# Shaping a minibinder against a bacterial DUF4369 protein

The target is a bacterial protein containing a DUF4369 domain. Its binding site combines an exposed strand edge, a neighbouring hydrophobic pocket and a long helix bearing both nonpolar and charged side chains.

Target sequence: MKKLYSFLKISMVLIAIVSTYHSYANSSKKDSILLVGKIFNNEERVKDVVINVFDHNLKIKTIKVKSSNFVRTYLPKNTILTIEITAPNFHDKRFMFDSHVPDKLTKLPGYEFDMDIFSIEELSGVNTSLLDFPVGLVKYNSKKKIFIRDKDYTKRMKKLYFQLLEEAQMSERGTLKDD

The starting binder, with 65 residues and three helices: MKDLTLEEAYKLFVEKINNPDAVKTARLIISSFLFDKGADSEDDEEINKDLAEMLMKFMEKHGII

Predicted starting complex, target first:
């Protein structure tokens, strides 16, 4: 029966994977943070997404996102990372990931994000200069024992974004179109 | 107006502001703060409340509401 044969194949593969994975995972799970993310534009798939991972200023990884818009990768702990999301004709978007964790952590928590990115065309006429800066900083929270967004960084960015909103309102009203 | 959700505040903003560049800018801001899936429900509520208040205060400041 195909169902029984498939089940036995899965069981045998799982045994082999567990044995190899046990050896490999013992060295990897202790040193790596699972990053999971989804990239979209207005709830739609974005073509040809590339994610770059920088350790400080050094690109250590490039990921071509498959048709699912889903990324799954592992990050090194105990450093400052930048996660950069790019696609043709889209503005780049970045967040920082401070991967420092306590020395005695027996399980490394993962991190999950959903990133809405924007085409250059759809933001035509908007000042996008703040996209040159990370949109957030993700840090380990020892109280909650998870990676979460840093509130102090978020507060600073919110202040700058409000200024951009003011600028957009005043600029539009001062612009005369051929009408 | 203190009871508006972020979705309600954004819909009102889009309806009242009548400025495409301001709408695009607001969308960029909101999406930039809503990428973190690691936050718990209380942190999410705080961020959503702050963003809703930002939109409402902006409209009040400019005499739109």
């Amino acid at each position: 029966m195909k169902k029984l044969y498939s089940f036995l194949k899965i069981s045998m593969v799982l045994i082999a994977i567990v044995s190899t994975y046990h050896s490999y995972a013992n060295s990897s799970k202790k040193d790596s943070i699972l990053l999971v993310g989804k990239i979209f534009n207005n709830e739609e798939r974005v073509k040809d997404v590339v994610i770059n991972v920088f350790d400080h200023n050094l690109k250590i990884k490039t990921i071509k996102v498959k048709s699912s818009n889903f990324v799954r990768t592992y990050l090194p702990k105990n450093t400052i990372l930048t996660i950069e999301i790019t696609a043709p004709n889209f503005h780049d978007k970045r967040f920082m990931f401070d991967s420092h964790v306590p020395d005695k952590l027996t399980k490394l928590p993962g991190y999950e994000f959903d990133m809405d990115i924007f085409s250059i065309e759809e933001l035509s006429g908007v000042n996008t200069s703040l996209l040159d800066f990370p949109v957030g900083l993700v840090k380990y929270n020892s109280k909650k024992k998870i990676f979460i967004r840093d509130k102090d960084y978020t507060k600073r960015m919110k202040k700058l974004y409000f200024q951009l909103l003011e600028e957009a309102q005043m600029s539009e009203r001062g612009t005369l179109k051929d009408d | 107006m203190k009871d508006l959700t972020l979705e309600e505040a954004y819909k009102l903003f889009v309806e009242k502001i009548n400025n495409p560049d301001a709408v695009k800018t607001a969308r960029l801001i909101i999406s930039s703060f809503l990428f973190d899936k690691g936050a718990d429900s209380e942190d999410d509520e705080e961020i959503n409340k702050d963003l809703a208040e930002m939109l409402m205060k902006f409209m009040e400041k400019h005499g739109i509401i």

Binder helix 2 lies between the target's F118 and Y161. The following loop pairs with the target strand at E112 and D114, while helix 3 runs past the target's K158, F162 and E166.

All structures and outcomes here are computed, and none is measured. Each variant is compared with the parent sequence, meaning the best design so far. Substitutions always refer to the binder.

## The pocket and the flanking helices

Adding F35W to the binder should make binding tighter. F35 sits among the target's F95, M115, V135 and V138. Tryptophan keeps these neighbours and the backbone hydrogen bond to D114, and also reaches Y111, suggesting that its larger ring fills the pocket better. F35W is carried forward.

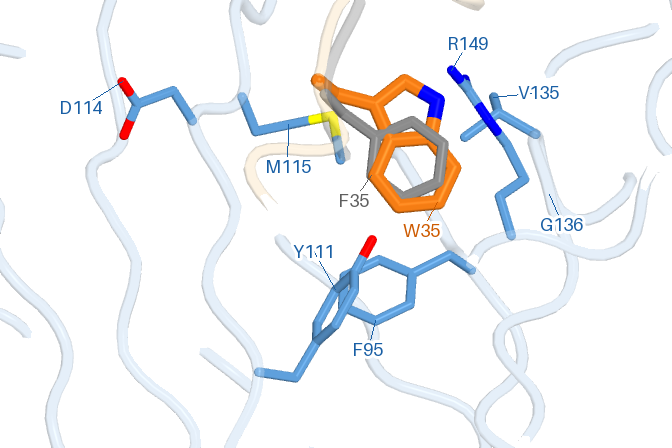
F35W, with the old side chain in gray, the new one in orange and target residues including F95, Y111 and M115 in blue. Only one of the repeated predictions is pictured each time, with dashes for its possible hydrogen bonds; the description keeps to bonds found in a majority of the models.

D21V/L51F leaves predicted binding basically where it was. V21 removes a negative charge near the target's E172 and touches A168, while F51 trades the target's F162 for T154, K158 and Y161. The added hydrophobic surface brings no net benefit, so the parent sequence stays.

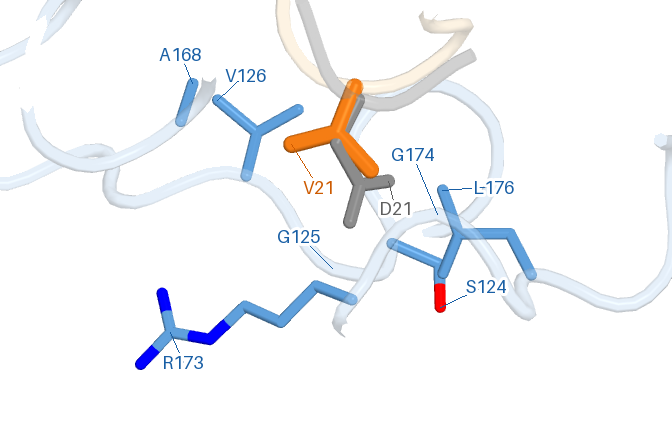
D21V near the target's G125, V126 and A168.

The N18D/M54G variant is predicted to gain affinity. Position 18 has no steady target contact before or after, and glycine gives up most of M54's contact with the target's F162. Elsewhere, binder L28 and I29 pick up the target's Y161 and L165, respectively. The helices may settle differently, but the contacts do not clearly explain the gain. Both substitutions are kept.

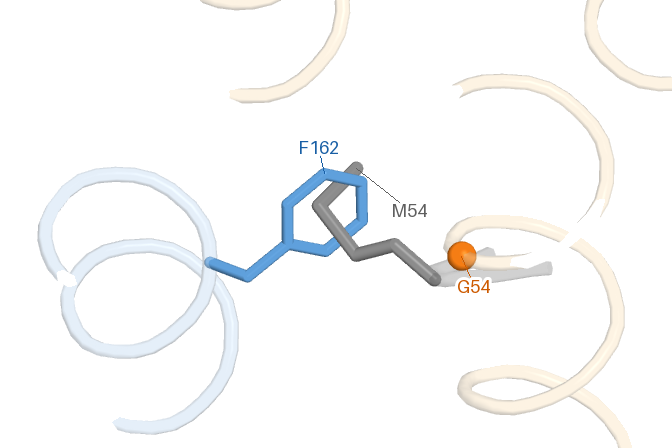
M54G beside the target's F162.

Adding I47L should make little difference to binding. Either isomer only grazes the target's R149 and T154, so branching probably matters little here. I47 stays.

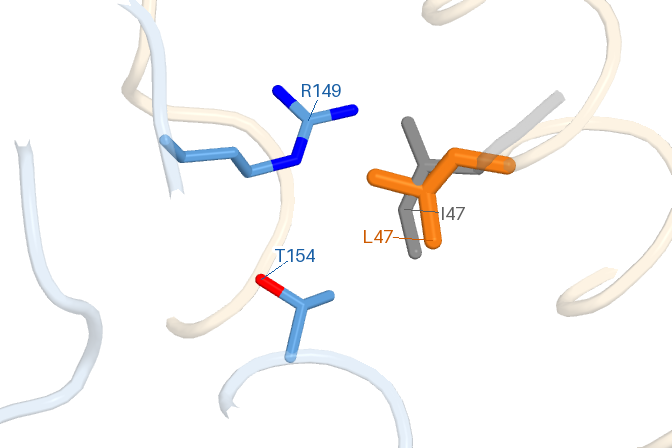
I47L near the target's R149 and T154.

## Helix 2 and the strand-pairing loop

D21N/W35N/D50E pushes predicted binding downward. N21 gains a hydrogen bond to the target's G125 backbone, and E50 forms salt bridges with its K155 and K158. N35 keeps the backbone pairing but loses tryptophan's pocket contacts, the likeliest cost. The variant is dropped.

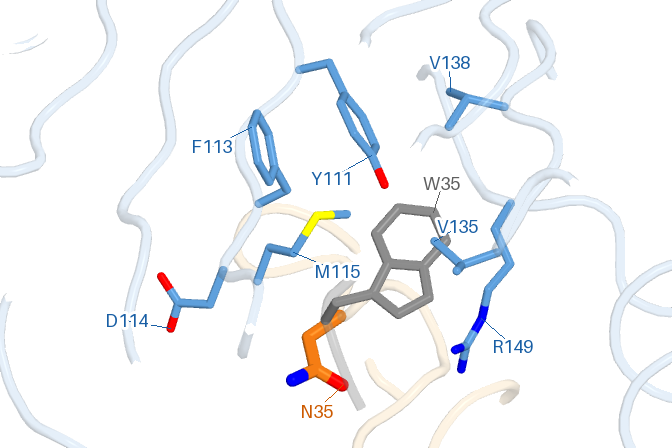
W35N among the target's Y111, M115 and V138.

The T25V variant is expected to keep about the same affinity. Replacing a hydroxyl with a methyl preserves contact with the target's L164 and L165 and adds V126. The nonpolar patch appears to accept either residue, and the parent sequence is unchanged.

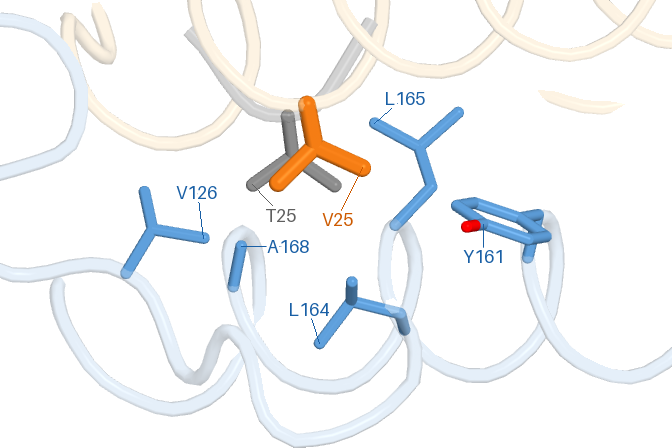
T25V beside the target's V126, L164 and L165.

Adding S32D/D36G should weaken binding. Where serine simply rests against the target's Y161, D32 adds a hydrogen bond to it and a salt bridge to K93. G36, however, gives up a hydrogen bond to the target's Y111 and a salt bridge to R149. Those losses, perhaps with a floppier loop, may outweigh the gains. The pair is set aside.

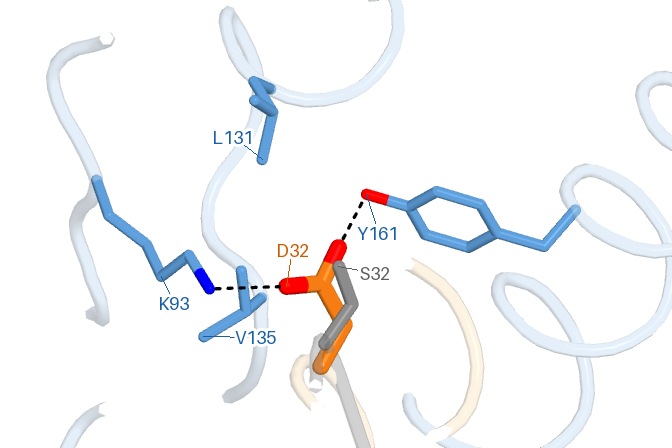
S32D near the target's K93, V135 and Y161.

S32D/W35S/D50E lowers predicted binding. D32 again pairs with the target's K93, and position 50 shifts from the target's K158 to K155. Serine at 35 keeps only the backbone bond to D114, suggesting that new salt bridges cannot make up for a vacated pocket. The parent sequence stands.

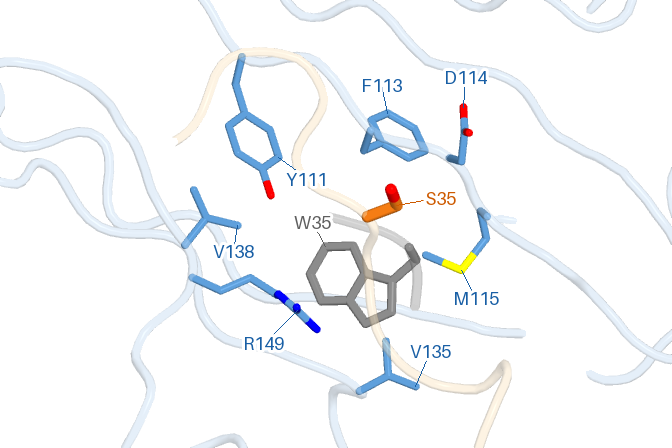
W35S among the target's Y111, M115 and V135.

The N19W/A22F/W35F variant is predicted to lose much affinity and is discarded. W19 forfeits hydrogen bonds to the target's A168 and Q169, while F22 presses into a stretch of that helix which alanine only brushed. F35 loses the target's Y111. Undoing F35W probably contributes, but the three effects cannot be separated.

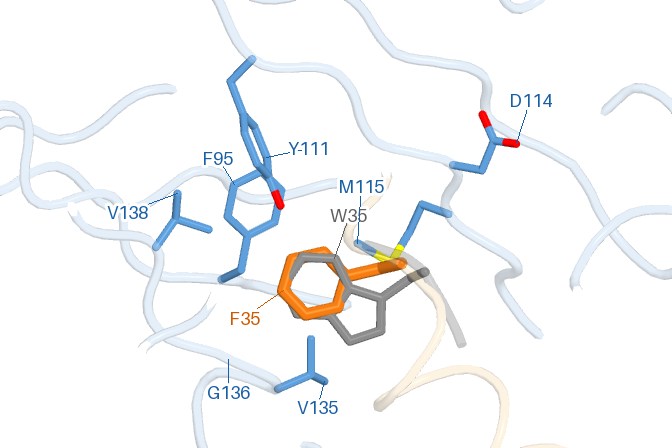
W35F among the target's F95, Y111 and V138.

Adding D36A/G38S should leave binding about the same. A36 still touches the target's R149 but loses aspartate's polar bonds, and S38, like glycine, only skims the target. The bonds of D36 thus look dispensable in this setting. Neither substitution is adopted.

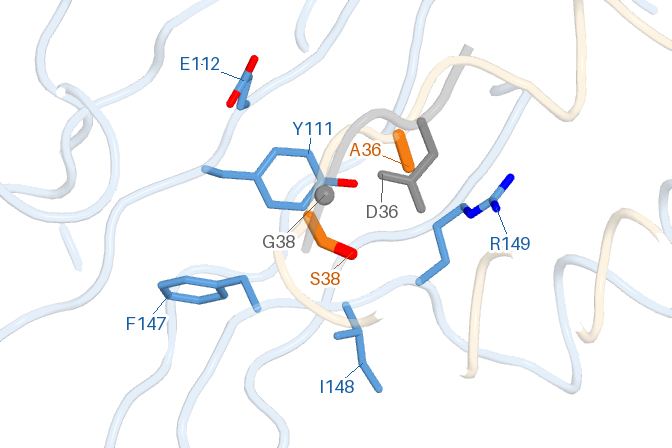
D36A/G38S near the target's Y111, E112 and R149.

T25V/S32D/G38S pushes predicted binding upward. V25 adds contact with the target's V126, and D32 bonds with its K93 and Y161. S38 now lies against the target's Y111 and hydrogen-bonds to the E112 backbone. Each substitution has appeared before without a gain, so the benefit may depend on combining them or on retaining binder W35 and D36. All three enter the parent sequence.

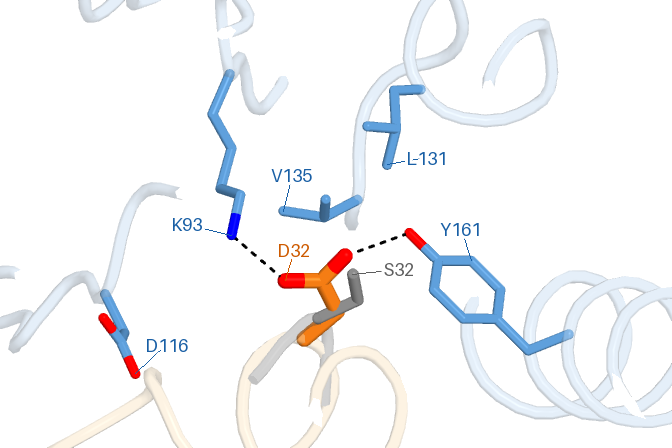
S32D with the target's K93, D116, V135 and Y161.

The L28Y/S38F/K61M variant is expected to lose affinity sharply. Y28 leaves leucine's target partners F118 and L123 for L131 and L164. F38 loses the hydrogen bond to the target's E112, and M61 loses the salt bridge to E166. Any of these could contribute, and none is kept.

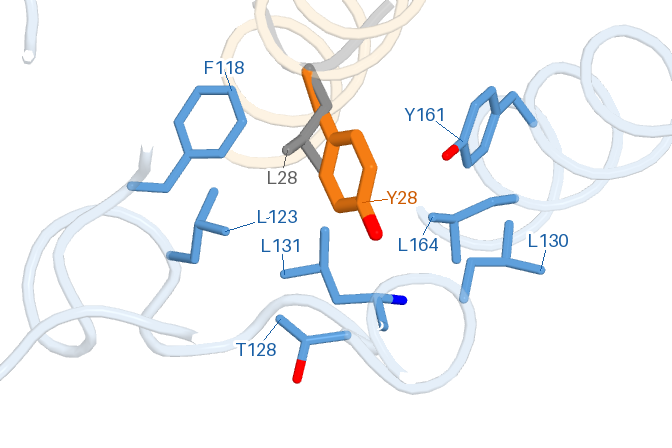
L28Y among the target's F118, L123, L131 and Y161.

Adding S38I should make binding weaker. Isoleucine touches the target's Y111 and E112 but lacks serine's hydrogen bond. Its branched bulk may also suit this stretch of loop poorly. S38 stays.

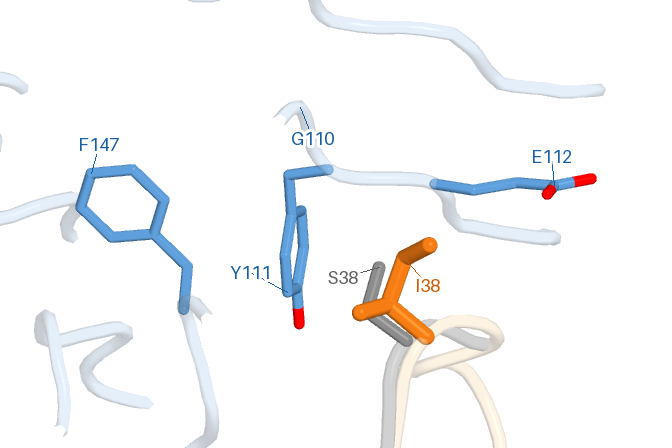
S38I beside the target's Y111 and E112.

## The long target helix and its surroundings

L51P moves predicted binding downward. Leucine lies against the target's K158, whereas proline touches F162. Proline tends to distort helices, which might explain why binder I29 and F33 lose the target's L165 and M157, respectively. L51 is retained.

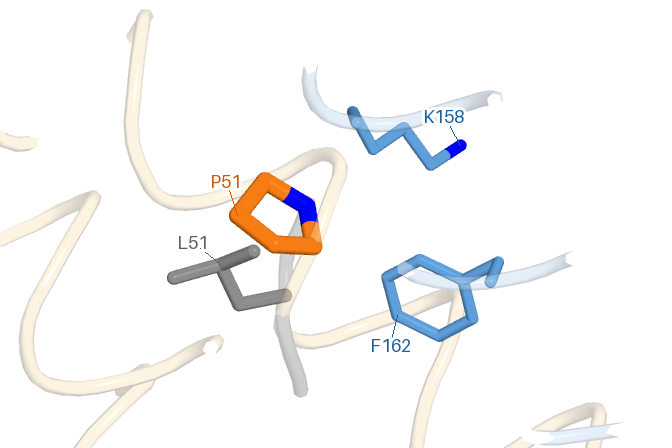
L51P near the target's K158 and F162.

The F13Q/D50E/L55V variant is predicted to suffer a large loss of affinity. Q13 lacks phenylalanine's contact with the target's L165, while E50 keeps the K158 salt bridge and V55 still meets F162. Reduced hydrophobic bulk at 13 and 55 may unsettle the binder's helices, though no substitution is tested alone. The variant is dropped.

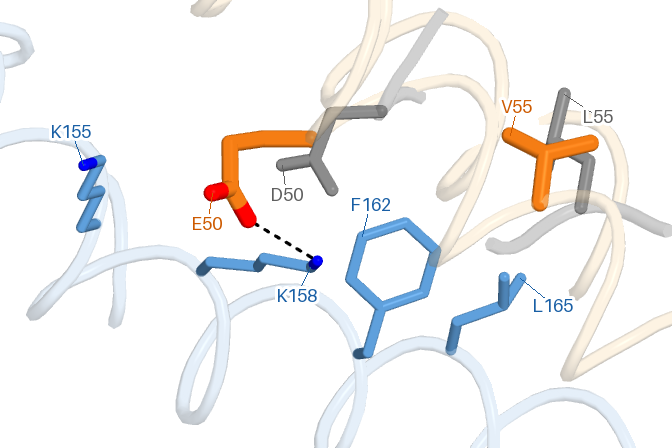
D50E/L55V along the target's K155, K158 and F162.

Adding K11R/L51A should weaken binding. Neither residue at 11 steadily contacts the target, and A51 scarcely reaches its K158. Binder I29 and F33 lose the same contacts as with proline, hinting that a large side chain at 51 supports helix 2. The parent sequence remains.

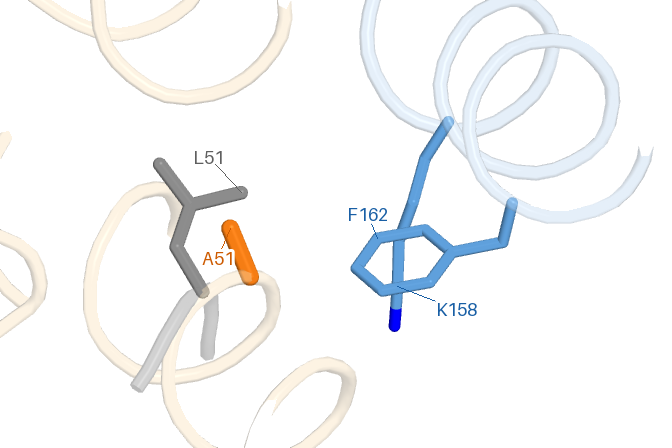
L51A near the target's K158 and F162.

A22M/F33M/W35V drives predicted binding far downward. M22 gains contact with the target's L165, A168 and Q169, but M33 abandons its T154, M157 and K158 and the backbone bond to R149. V35 keeps the strand pairing without filling the pocket. Losing both aromatic anchors is the likely cause, and the variant is discarded.

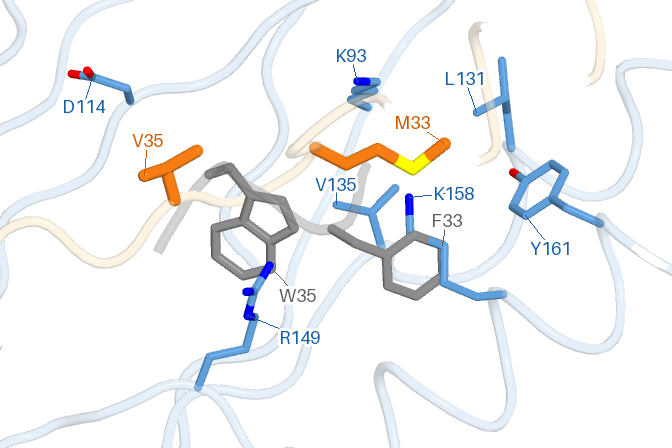
F33M/W35V with the target's D114, V135, R149 and Y161.

The S38G/D50A/L55I variant is expected to roughly match the parent sequence in affinity. G38 loses the hydrogen bond to the target's E112, A50 touches K158 without a salt bridge, and I55 keeps F162. Neither polar bond appears essential, which points to bulk as the trouble with S38I. The parent sequence is kept.

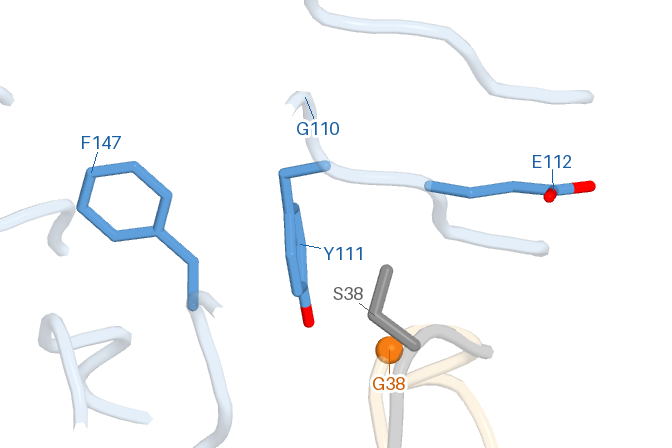
S38G beside the target's Y111, E112 and F147.

## What the target wants from a binder

The best design carries N18D/T25V/S32D/F35W/G38S/M54G. It is predicted to bind far better than the starting binder, and its interface is modelled with confidence.

Its sequence: MKDLTLEEAYKLFVEKIDNPDAVKVARLIISDFLWDKSADSEDDEEINKDLAEGLMKFMEKHGII

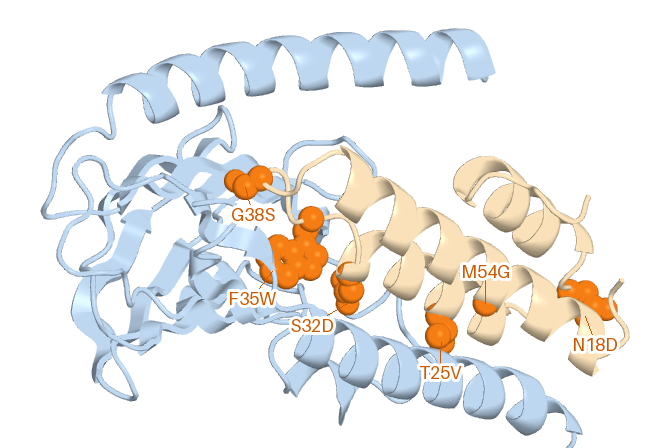
The whole complex, with the target pale blue, the binder pale orange and side chains that differ from the start as orange spheres.

The predictions most clearly favor tryptophan at binder position 35, filling the pocket lined by the target's F95, Y111 and M115 while the loop backbone pairs with the adjacent strand. Every variant that shrinks this residue fares worse, although each also carries other substitutions.

On helix 2, the favored arrangement sets L28 against the target's F118 and L123, F33 against its long helix, and an acidic D32 beside its K93 and Y161. Binder F13 and a hydrogen-bonding N19 also look worth keeping. These preferences all rest on combined substitutions. Position 25 accepts threonine or valine, position 38 suits serine or glycine, and position 51 calls for a large hydrophobic residue.

The predictions disfavor small residues at 35, bulk at 38, and proline or alanine at 51. Salt bridges from binder positions 36 and 50 appear negotiable, and extra charge pairs are not expected to rescue an empty pocket.